Researcher: The target is 3-phenylpropionate dioxygenase from Actinomycetes, a bacterial enzyme that helps break down aromatic compounds; the chain may be only one of its domains. The binder is a 92-residue miniprotein.
Target sequence: MTALLPETASGITVERLLLQYEVEQFLYHEADLLGRHDYDAWLALFTDDLRYYMPIRRNHSSRDPETVEHDDALALIDDDKPFLAERIAKIATGKAWADDPLPRVRHLLTNVVIGEEDAKAGEFTVTSYLLIVRNRLEDEQDSFVCGRTDRFRRTPDGLRISRRRIVLDQSVILSKNMSVMF
Starting binder sequence: MSREERKERALRELAEILINPDLSVEEKIERFVKRVEEYFREMPDDPEHDSYFQRALARFEELLRVLLSPGDGDPDDYIYVRQFFVINLFIV

Folding the sequences together gives this model.
């Protein structure tokens, strides 16, 4: 089925359109969970063999950031699912330290593209761009821009994410307090 | 001292270790790890028995060994040390 002339994508089918919708609804649901600080439900969106990582991009002229999926010893975040859960628990208990309410956070995503499929594993890749806007107290606002590459797996209970690679588009100095998930 | 003041002092002292030309890479790592441990002893929790902080600190040491290696030539490498600290160790 031919879909759109400017895209020239001969593989666009009803099945592909339905998958695109399913992926977008999953990501919008995830964003809603994070905005409500529902971290238990958010963690449930990931498989038990999750890798959640944010590599460091060094020597930018010699690296291809789109294809860096190999063994990265240099990462700002490199969590399995149990460690990600511990990170969230620390964020949740940090209220006793800061005297602050949890920040108001919006996760805005766009450019959702379904990529390579691994039919044997029942997995496929999805890339997206993410803008996070965080407001703390009356006068603190931060924003974060990143690209994500997600490996989705179809399970009996629906779609889950087995790998999330996060690349910040800037070497921007982050705030002194990190209380958002990517 | 306030929590923010403790964080600022810790970051300043860590930066001083990193830029000290009289310290070897191993000496920088040792002092860095010890300064981070001192920061956590000021908290009400017991970070020496907290698996999150132990694992984060081990990864921090690994990162420092790579970033501080002689001849590894990205002049901005020190900002990643600060970012790691803020993301993983100043998490609260």
């Amino acid at each position: 089925m031919t879909a759109l002339l400017p895209e020239t994508a001969s593989g666009i089918t009803v099945e592909r359109l339905l998958l695109q919708y399913e992926v977008e609804q999953f990501l919008y649901h995830e964003a809603d969970l994070l905005g409500r600080h529902d971290y238990d439900a958010w963690l449930a969106l990931f498989t038990d063999d999750l890798r959640y990582y944010m590599p460091i991009r060094r020597n930018h002229s010699s690296r291809d950031p789109e294809t860096v999926e190999h063994d990265d010893a240099l990462a700002l975040i490199d969590d399995d699912k149990p460690f990600l859960a511990e990170r969230i628990a620390k964020i949740a208990t940090g209220k006793a330290w800061a005297d602050d309410p949890l920040p108001r956070v919006r996760h805005l995503l766009t450019n959702v593209v379904i990529g390579e499929e691994d039919a044997k594993a029942g997995e496929f890749t999805v890339t997206s761009y993410l803008l996070i806007v965080r407001n703390r107290l009356e006068d603190e606002q931060d924003s974060f821009v990143c690209g994500r590459t997600d490996r989705f797996r179809r399970t009996p209970d629906g779609l889950r994410i087995s790998r999330r690679r996060i690349v910040l588009d800037q070497s921007v100095i982050l705030s002194k307090n990190m209380s958002v998930m990517f | 001292m306030s929590r923010e003041e403790r964080k600022e002092r810790a970051l300043r002292e860590l930066a001083e270790i990193l830029i000290n030309p009289d310290l070897s890479v191993e000496e920088k790592i040792e002092r860095f790890v010890k300064r981070v441990e001192e920061y956590f002893r000021e908290m009400p929790d017991d970070p020496e028995h907290d698996s999150y902080f132990q694992r984060a600190l081990a990864r921090f040491e690994e990162l420092l060994r790579v970033l501080l290696s002689p001849g590894d030539g990205d002049p901005d490498d020190y900002i990643y040390v600060r970012q790691f600290f803020v993301i993983n160790l100043f998490i609260v």
What does the site look like?

Modeller: It mixes grease and charge. One target helix offers Phe83, Glu86, Arg87, Lys90 and Ile91. Beside it come strand residues Leu76, Ile77, Asp78 and Asp79, then loops with Ile56, Arg58 and Leu74, and another loop from Ile173 to Ser179. The binder meets these mostly through its helices 3 and 4. All of this is computed, outcomes as well as structures: a prediction model's interface score, not a laboratory assay, sets each verdict.

Researcher: The first variant changes Lys7 to Asn, Phe53 to Met, Asp77 to Glu and Phe84 to Met. How does it compare with the starting design, the first parent?

Modeller: It is predicted to bind more weakly, so the parent stays. In helix 3, Phe53 lies against target Lys90, and Met53 loses that contact. In helix 4, Asp77 forms a salt bridge with target Arg58, which Glu77 only grazes. Met84 still covers target Leu76, and position 7 in helix 1 touches target Lys176 lightly either way. The two lost contacts may explain the drop, but the substitutions came together.

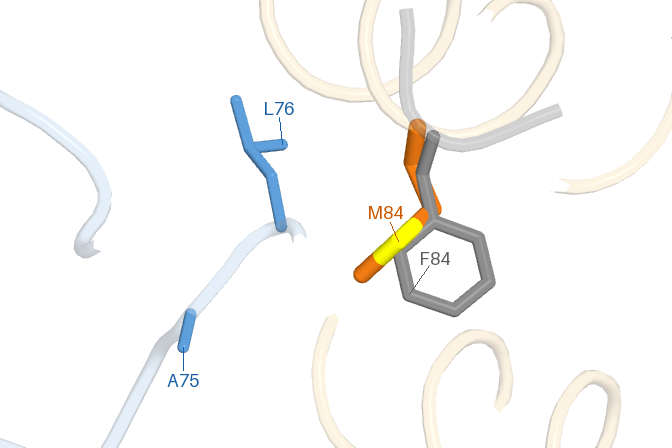
Phe84 to Met beside target Ala75 and Leu76, with the old side chain gray, the new one orange and the target's residues blue. Each close-up shows one of several predicted models, with close polar atoms joined by dashes; only those that persist from model to model count as bonds in the text.

Researcher: Next, Pro44 to Asp, Arg59 to Lys, Glu62 to Lys and Val86 to Leu.

Modeller: This variant is expected to be a stronger binder, and it becomes the parent. In a loop, Pro44 gives up its packing on target Trp97. In helix 3, Arg59 bonds to the backbone of target Ala75 and rests on Asp78; Lys59 bonds to the backbone of Asp78 and leans on Phe83. Lys62 now sits lightly near target Asp72, where its positive charge may suit better than Glu62's negative one. In helix 4, Val86 packs on target Lys176, while Leu86 lightly touches the whole stretch from Leu174 to Met178. No single substitution can take the credit.

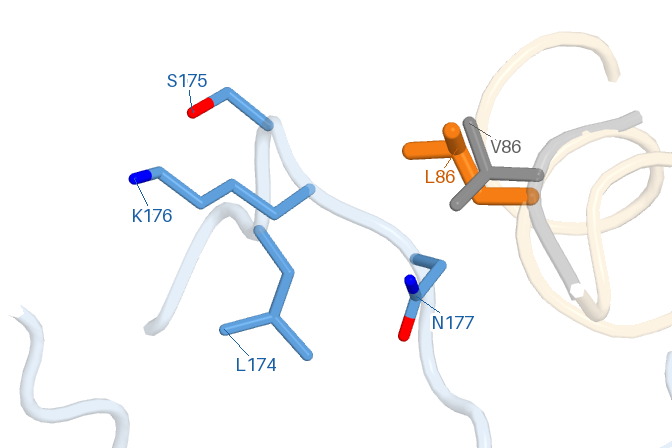
Val86 to Leu beside target Leu174, Ser175, Lys176 and Asn177.

Researcher: On that new parent, Ser51 to His, Arg55 to Gln, Gln83 to Leu and Ile87 to Leu.

Modeller: Weaker binding is predicted, and the parent is kept. His51 keeps the hydrogen bond to target Glu86. Gln55, also in helix 3, still packs on target Phe83 but loses Arg55's salt bridge with Asp80, as an uncharged side chain must. In helix 4, Gln83 leaves target Leu76, and Ile87 leaves Leu76, Ile77 and Met178. The whole binder shifts, so these losses can't be pinned on either leucine.

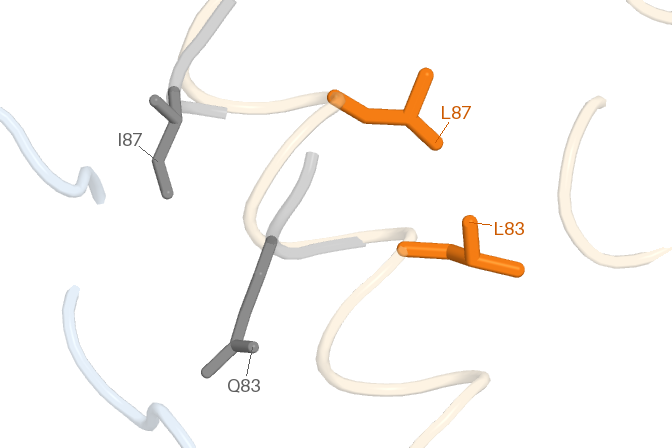
Ile87 to Leu and Gln83 to Leu, with the old binder laid onto the new pose; no target residue is close enough to be drawn.

Researcher: Then Tyr52 to Gln, Asp72 to Glu, Ile87 to Tyr and Ile91 to Trp.

Modeller: This one is expected to be a much weaker binder, and it is dropped. Tyr52, in helix 3, spreads over target Phe83, Glu86, Arg87 and Lys90 and hydrogen-bonds to Glu86 and Arg87; Gln52 keeps only part of the packing. In a loop, Glu72 loses Asp72's salt bridge with target Arg58. Tyr87 trades Leu76 for Ile173, and Trp91, near the binder's end, loses Ile91's packing on target Lys90 and Ile91. Losing an aromatic ring at 52 may matter, though the combination hides each share.

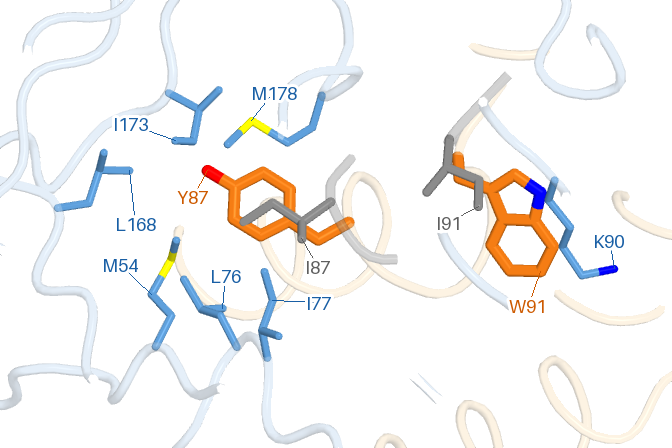
Ile87 to Tyr and Ile91 to Trp beside target Met54, Leu76, Ile77, Lys90, Leu168, Ile173 and Met178.

Researcher: What about Asp77 to Gln, Arg82 to His, Leu86 to Ile and Val92 to Gln?

Modeller: It is predicted to bind about as tightly as the parent, which therefore stays. In helix 4, Gln77 has no steady partner, and neither does Asp77 in this parent. His82 only grazes the target, as Arg82 does. Ile86 packs more firmly, on target Ile173, Asn177 and Met178. At the tail, Gln92 swaps Gly94 for a hydrogen bond to Lys90 and packing on Lys95. Elsewhere, Tyr80 loses its bond to the backbone of target Arg57, so gains and losses may cancel.

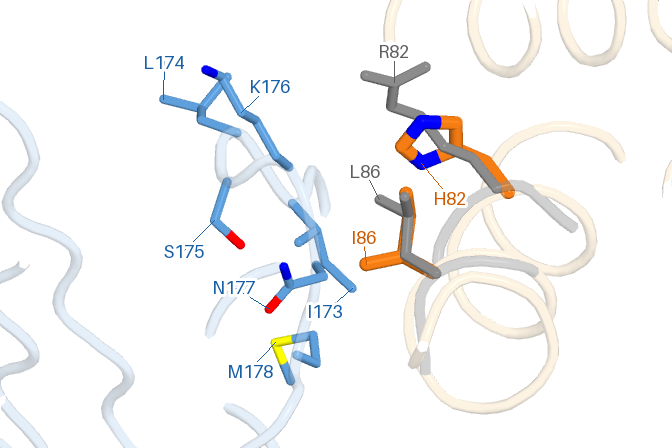
Leu86 to Ile and Arg82 to His beside target Ile173, Leu174, Ser175, Lys176, Asn177 and Met178.

Researcher: Asp72 to Leu, alone?

Modeller: No real change is predicted, and the parent is kept. Asp72 sits in the loop before helix 4, with a salt bridge to target Arg58 and a hydrogen bond to His60. Leu72 can make neither and finds no steady contact. The contacts alone don't explain why so little is lost.

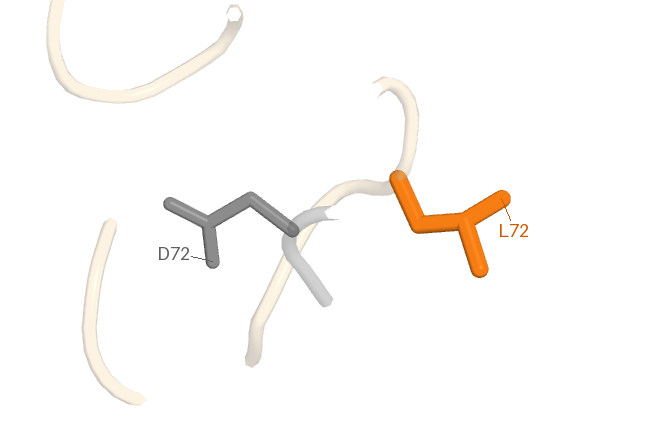
Asp72 to Leu, with the old binder laid onto the new pose; no target residue is close enough to be drawn.

Researcher: Pro70 to Met, also alone?

Modeller: Again the prediction is a near tie, and the parent stays. Pro70, in the same loop, has no steady contact, whereas Met70 packs on target Arg58. Tyr80 also gains packing there. The added contacts bring no predicted benefit, and nothing in the model's contacts says why.

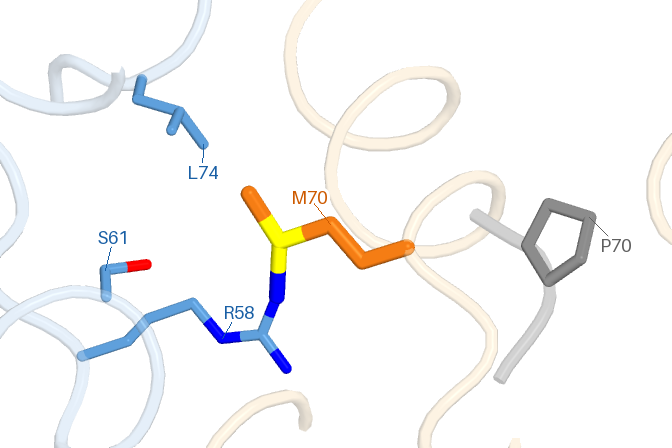
Pro70 to Met beside target Arg58, Ser61 and Leu74, with the old binder laid onto the new pose.

Researcher: Now Ala56 to Gln, Val66 to Ile, Asp72 to His and Asn88 to Trp.

Modeller: Much weaker binding is predicted, so nothing is carried forward. In helix 3, Gln56 packs on target Phe83, which Ala56 only grazes, and Ile66 still covers Leu74. His72 replaces a salt bridge to target Arg58 with a hydrogen bond. In helix 4, Trp88 packs on target Leu76, Ile77 and Arg87 but loses Asn88's hydrogen bond to Arg87. Meanwhile Ser51 and Tyr52 lose their bonds to target Glu86. The larger side chains at 56 and 88 may crowd the interface, but which one does harm is unresolved.

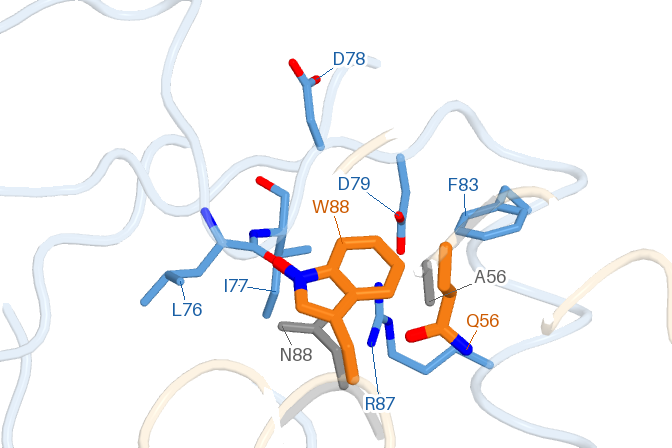
Asn88 to Trp and Ala56 to Gln beside target Leu76, Ile77, Asp78, Asp79, Phe83 and Arg87.

Researcher: Leu63 to Phe, by itself?

Modeller: It is expected to be a stronger binder and becomes the new parent. Leu63, in helix 3, only brushes target Ile56. Phe63 packs on Ile56, Leu74, Ala75 and Leu76. A larger, greasy ring probably suits this greasy pocket, and here the credit belongs to one substitution.

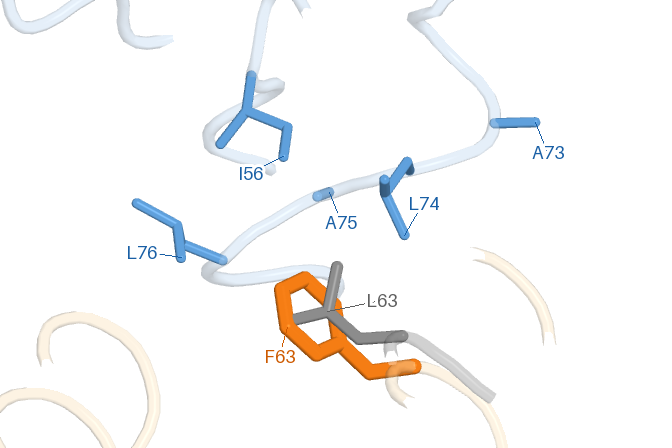
Leu63 to Phe beside target Ile56, Ala73, Leu74, Ala75 and Leu76.

Researcher: With Phe63 in place, Val25 to Asn, Phe32 to Ser, Val66 to Arg and Arg82 to Gln.

Modeller: The prediction hardly moves, and the parent stays. Positions 25 and 32, in helix 2, have no steady target contact before or after. In helix 3, Val66 leaves target Leu74, and Arg66 packs on Asp72 and bonds to its backbone. In helix 4, Gln82 loses Arg82's contacts with target Ile173 and Leu174. Arg66's attraction to an acidic residue may offset what is lost.

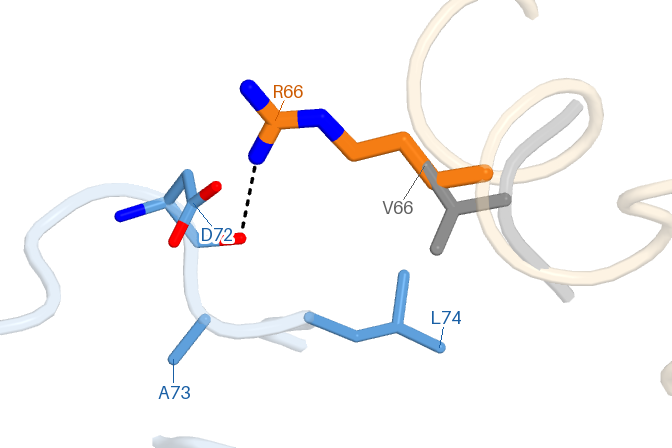
Val66 to Arg beside target Asp72, Ala73 and Leu74.

Researcher: Met43 to Ile, Lys59 to Arg, Asp74 to Leu and Tyr80 to Asn?

Modeller: That variant is predicted to bind more weakly, and the parent is retained. Arg59 keeps Lys59's contacts with target Asp78 and Phe83 and adds a salt bridge with Asp79, though it also sits near the like-charged Arg87. In helix 4, Asn80 still packs on target Ile56 but loses Tyr80's bond to the backbone of Arg57. Ile43 and Leu74 give up only faint touches. Elsewhere, Arg55 loses its salt bridge with target Asp80, which may contribute; the culprit is not isolated.

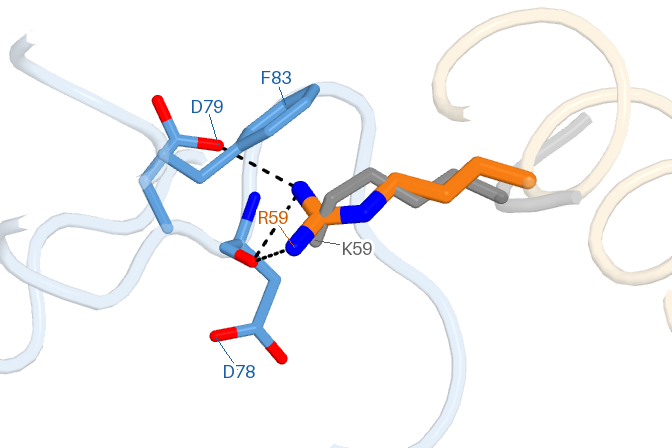
Lys59 to Arg beside target Asp78, Asp79 and Phe83.

Researcher: Does Tyr80 to Asn alone account for that?

Modeller: Apparently not: alone, it is predicted to bind about as well as the parent, which stays. The same bond to target Arg57 goes and the packing on Ile56 remains. New contacts to target Arg63, from Pro70 and Asp77, may compensate.

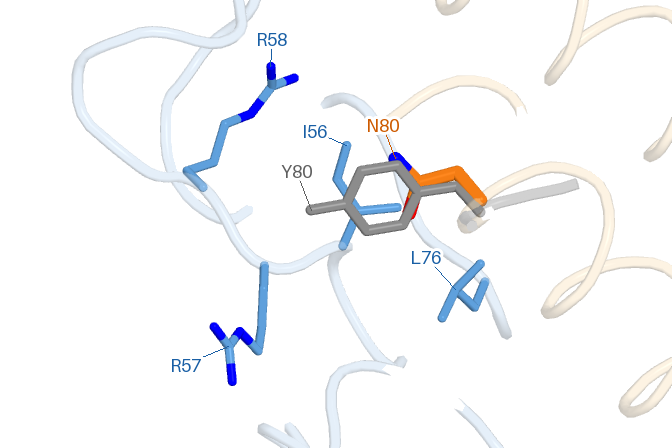
Tyr80 to Asn beside target Ile56, Arg57, Arg58 and Leu76.

Researcher: And Phe63 to Met?

Modeller: It is expected to be a weaker binder, so Phe63 remains. Met63 holds on to target Ile56 but drops Leu74, Ala75 and Leu76. Met is greasy too, so the aromatic ring itself seems to help.

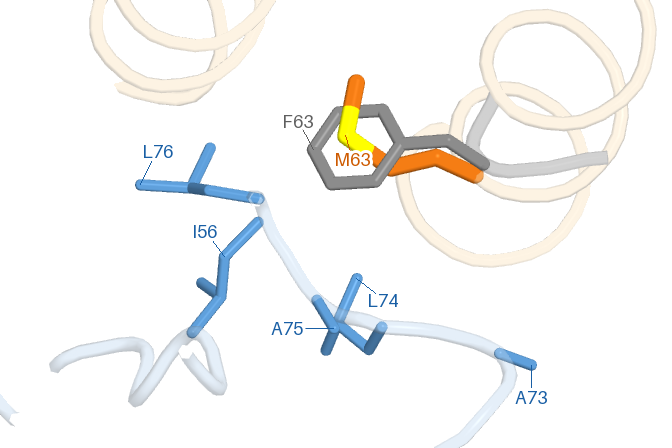
Phe63 to Met beside target Ile56, Ala73, Leu74, Ala75 and Leu76.

Researcher: Next, Lys59 to Arg, Gln83 to Leu, Phe90 to Ala and Val92 to Gln.

Modeller: Tighter binding is predicted, and this variant becomes the parent. Arg59 forms a salt bridge with target Asp79. Leu83 packs on target Leu76, Ile173 and Met178, a greasy match that may help. Near the binder's end, Ala90 gives up Phe90's packing on Asn177, and Gln92 touches the target only lightly. The gain belongs to the set.

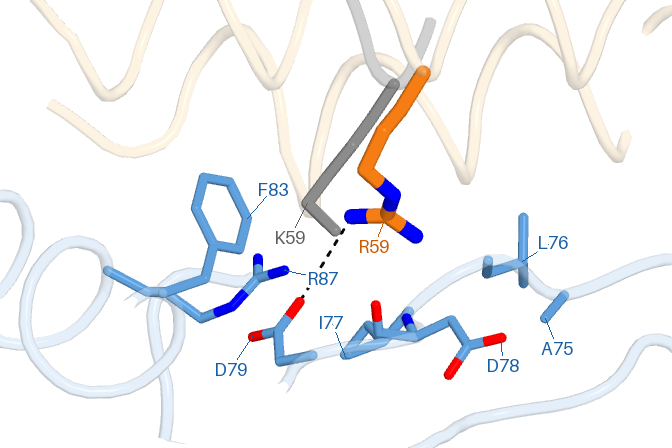
Lys59 to Arg beside target Ala75, Leu76, Ile77, Asp78, Asp79, Phe83 and Arg87.

Researcher: On this parent, Ala56 to Arg?

Modeller: Far weaker binding is predicted, and the parent stands. Ala56 sits lightly by target Phe83 in helix 3; Arg56 has no steady contact, and the whole binder shifts. Ser51 loses its bond to target Glu86 and Phe53 its packing on Lys90. A long, charged side chain probably doesn't fit here.

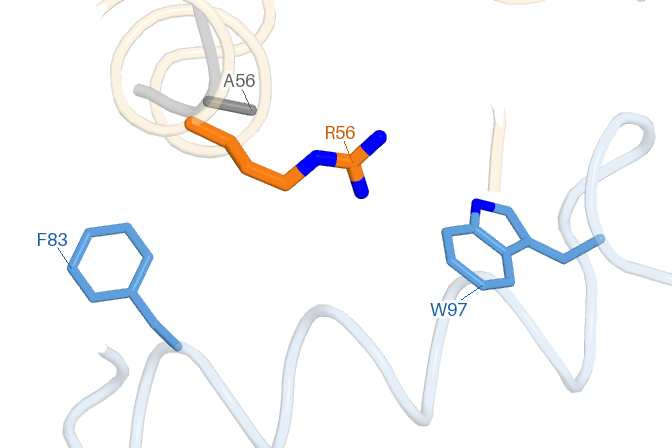
Ala56 to Arg beside target Phe83 and Trp97.

Researcher: Tyr52 to Asp?

Modeller: It is predicted to bind more weakly, and the parent is kept. Asp52 gains a salt bridge with target Lys90 but loses Tyr52's packing on Phe83, Glu86 and Arg87, and it puts a negative charge near Glu86. That repulsion and the lost ring are likely reasons.

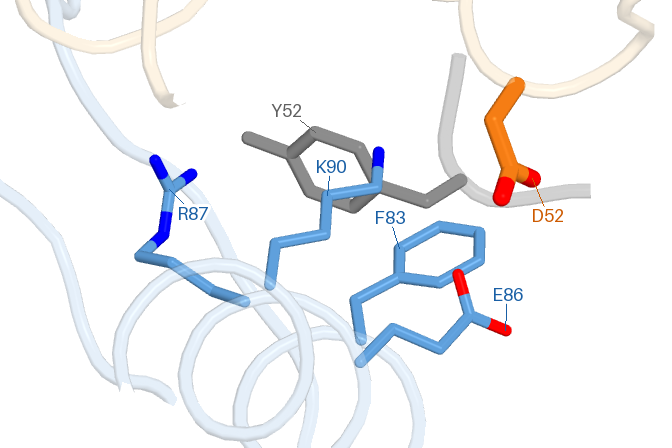
Tyr52 to Asp beside target Phe83, Glu86, Arg87 and Lys90.

Researcher: Which design comes out best overall?

Modeller: The parent carrying Phe63, Arg59, Leu83, Ala90 and Gln92, along with Asp44, Lys62 and Leu86 from earlier. It is predicted to bind far more tightly than the starting design.
Final binder sequence: MSREERKERALRELAEILINPDLSVEEKIERFVKRVEEYFREMDDDPEHDSYFQRALARFEKFLRVLLSPGDGDPDDYIYVRLFFLINLAIQ

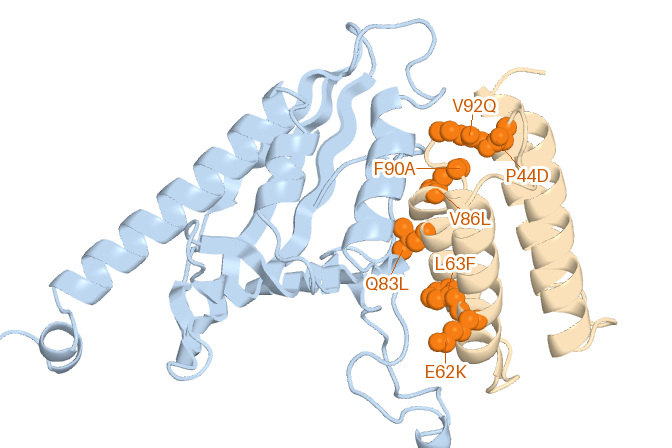
The whole final complex, target pale blue and binder pale orange, with the side chains that differ from the start as orange spheres.

Researcher: So what does this target want from a binder?

Modeller: The predictions favor a large aromatic at 63, against target Ile56, Leu74 and Leu76; both Leu and Met do worse there. They favor Tyr52 over the target helix, and Asp is a poor replacement. Position 56 should stay small, since Arg is strongly disfavored and Gln appears only in a much weaker combination.

Other lessons are less certain. Greasy side chains at 83 and 87 suit target Leu76 and Met178, yet Leu83 appears in both a weaker and a stronger set. A basic residue at 59 faces target Asp78 and Asp79, with no clear choice between Lys and Arg. Bulky aromatics at 87, 88 and 91 occur only in much weaker combinations, so caution is sensible. Positions 72 and 80 tolerate change when tested alone, despite their visible contacts. A contact in the model is a clue to binding, not a guarantee of it.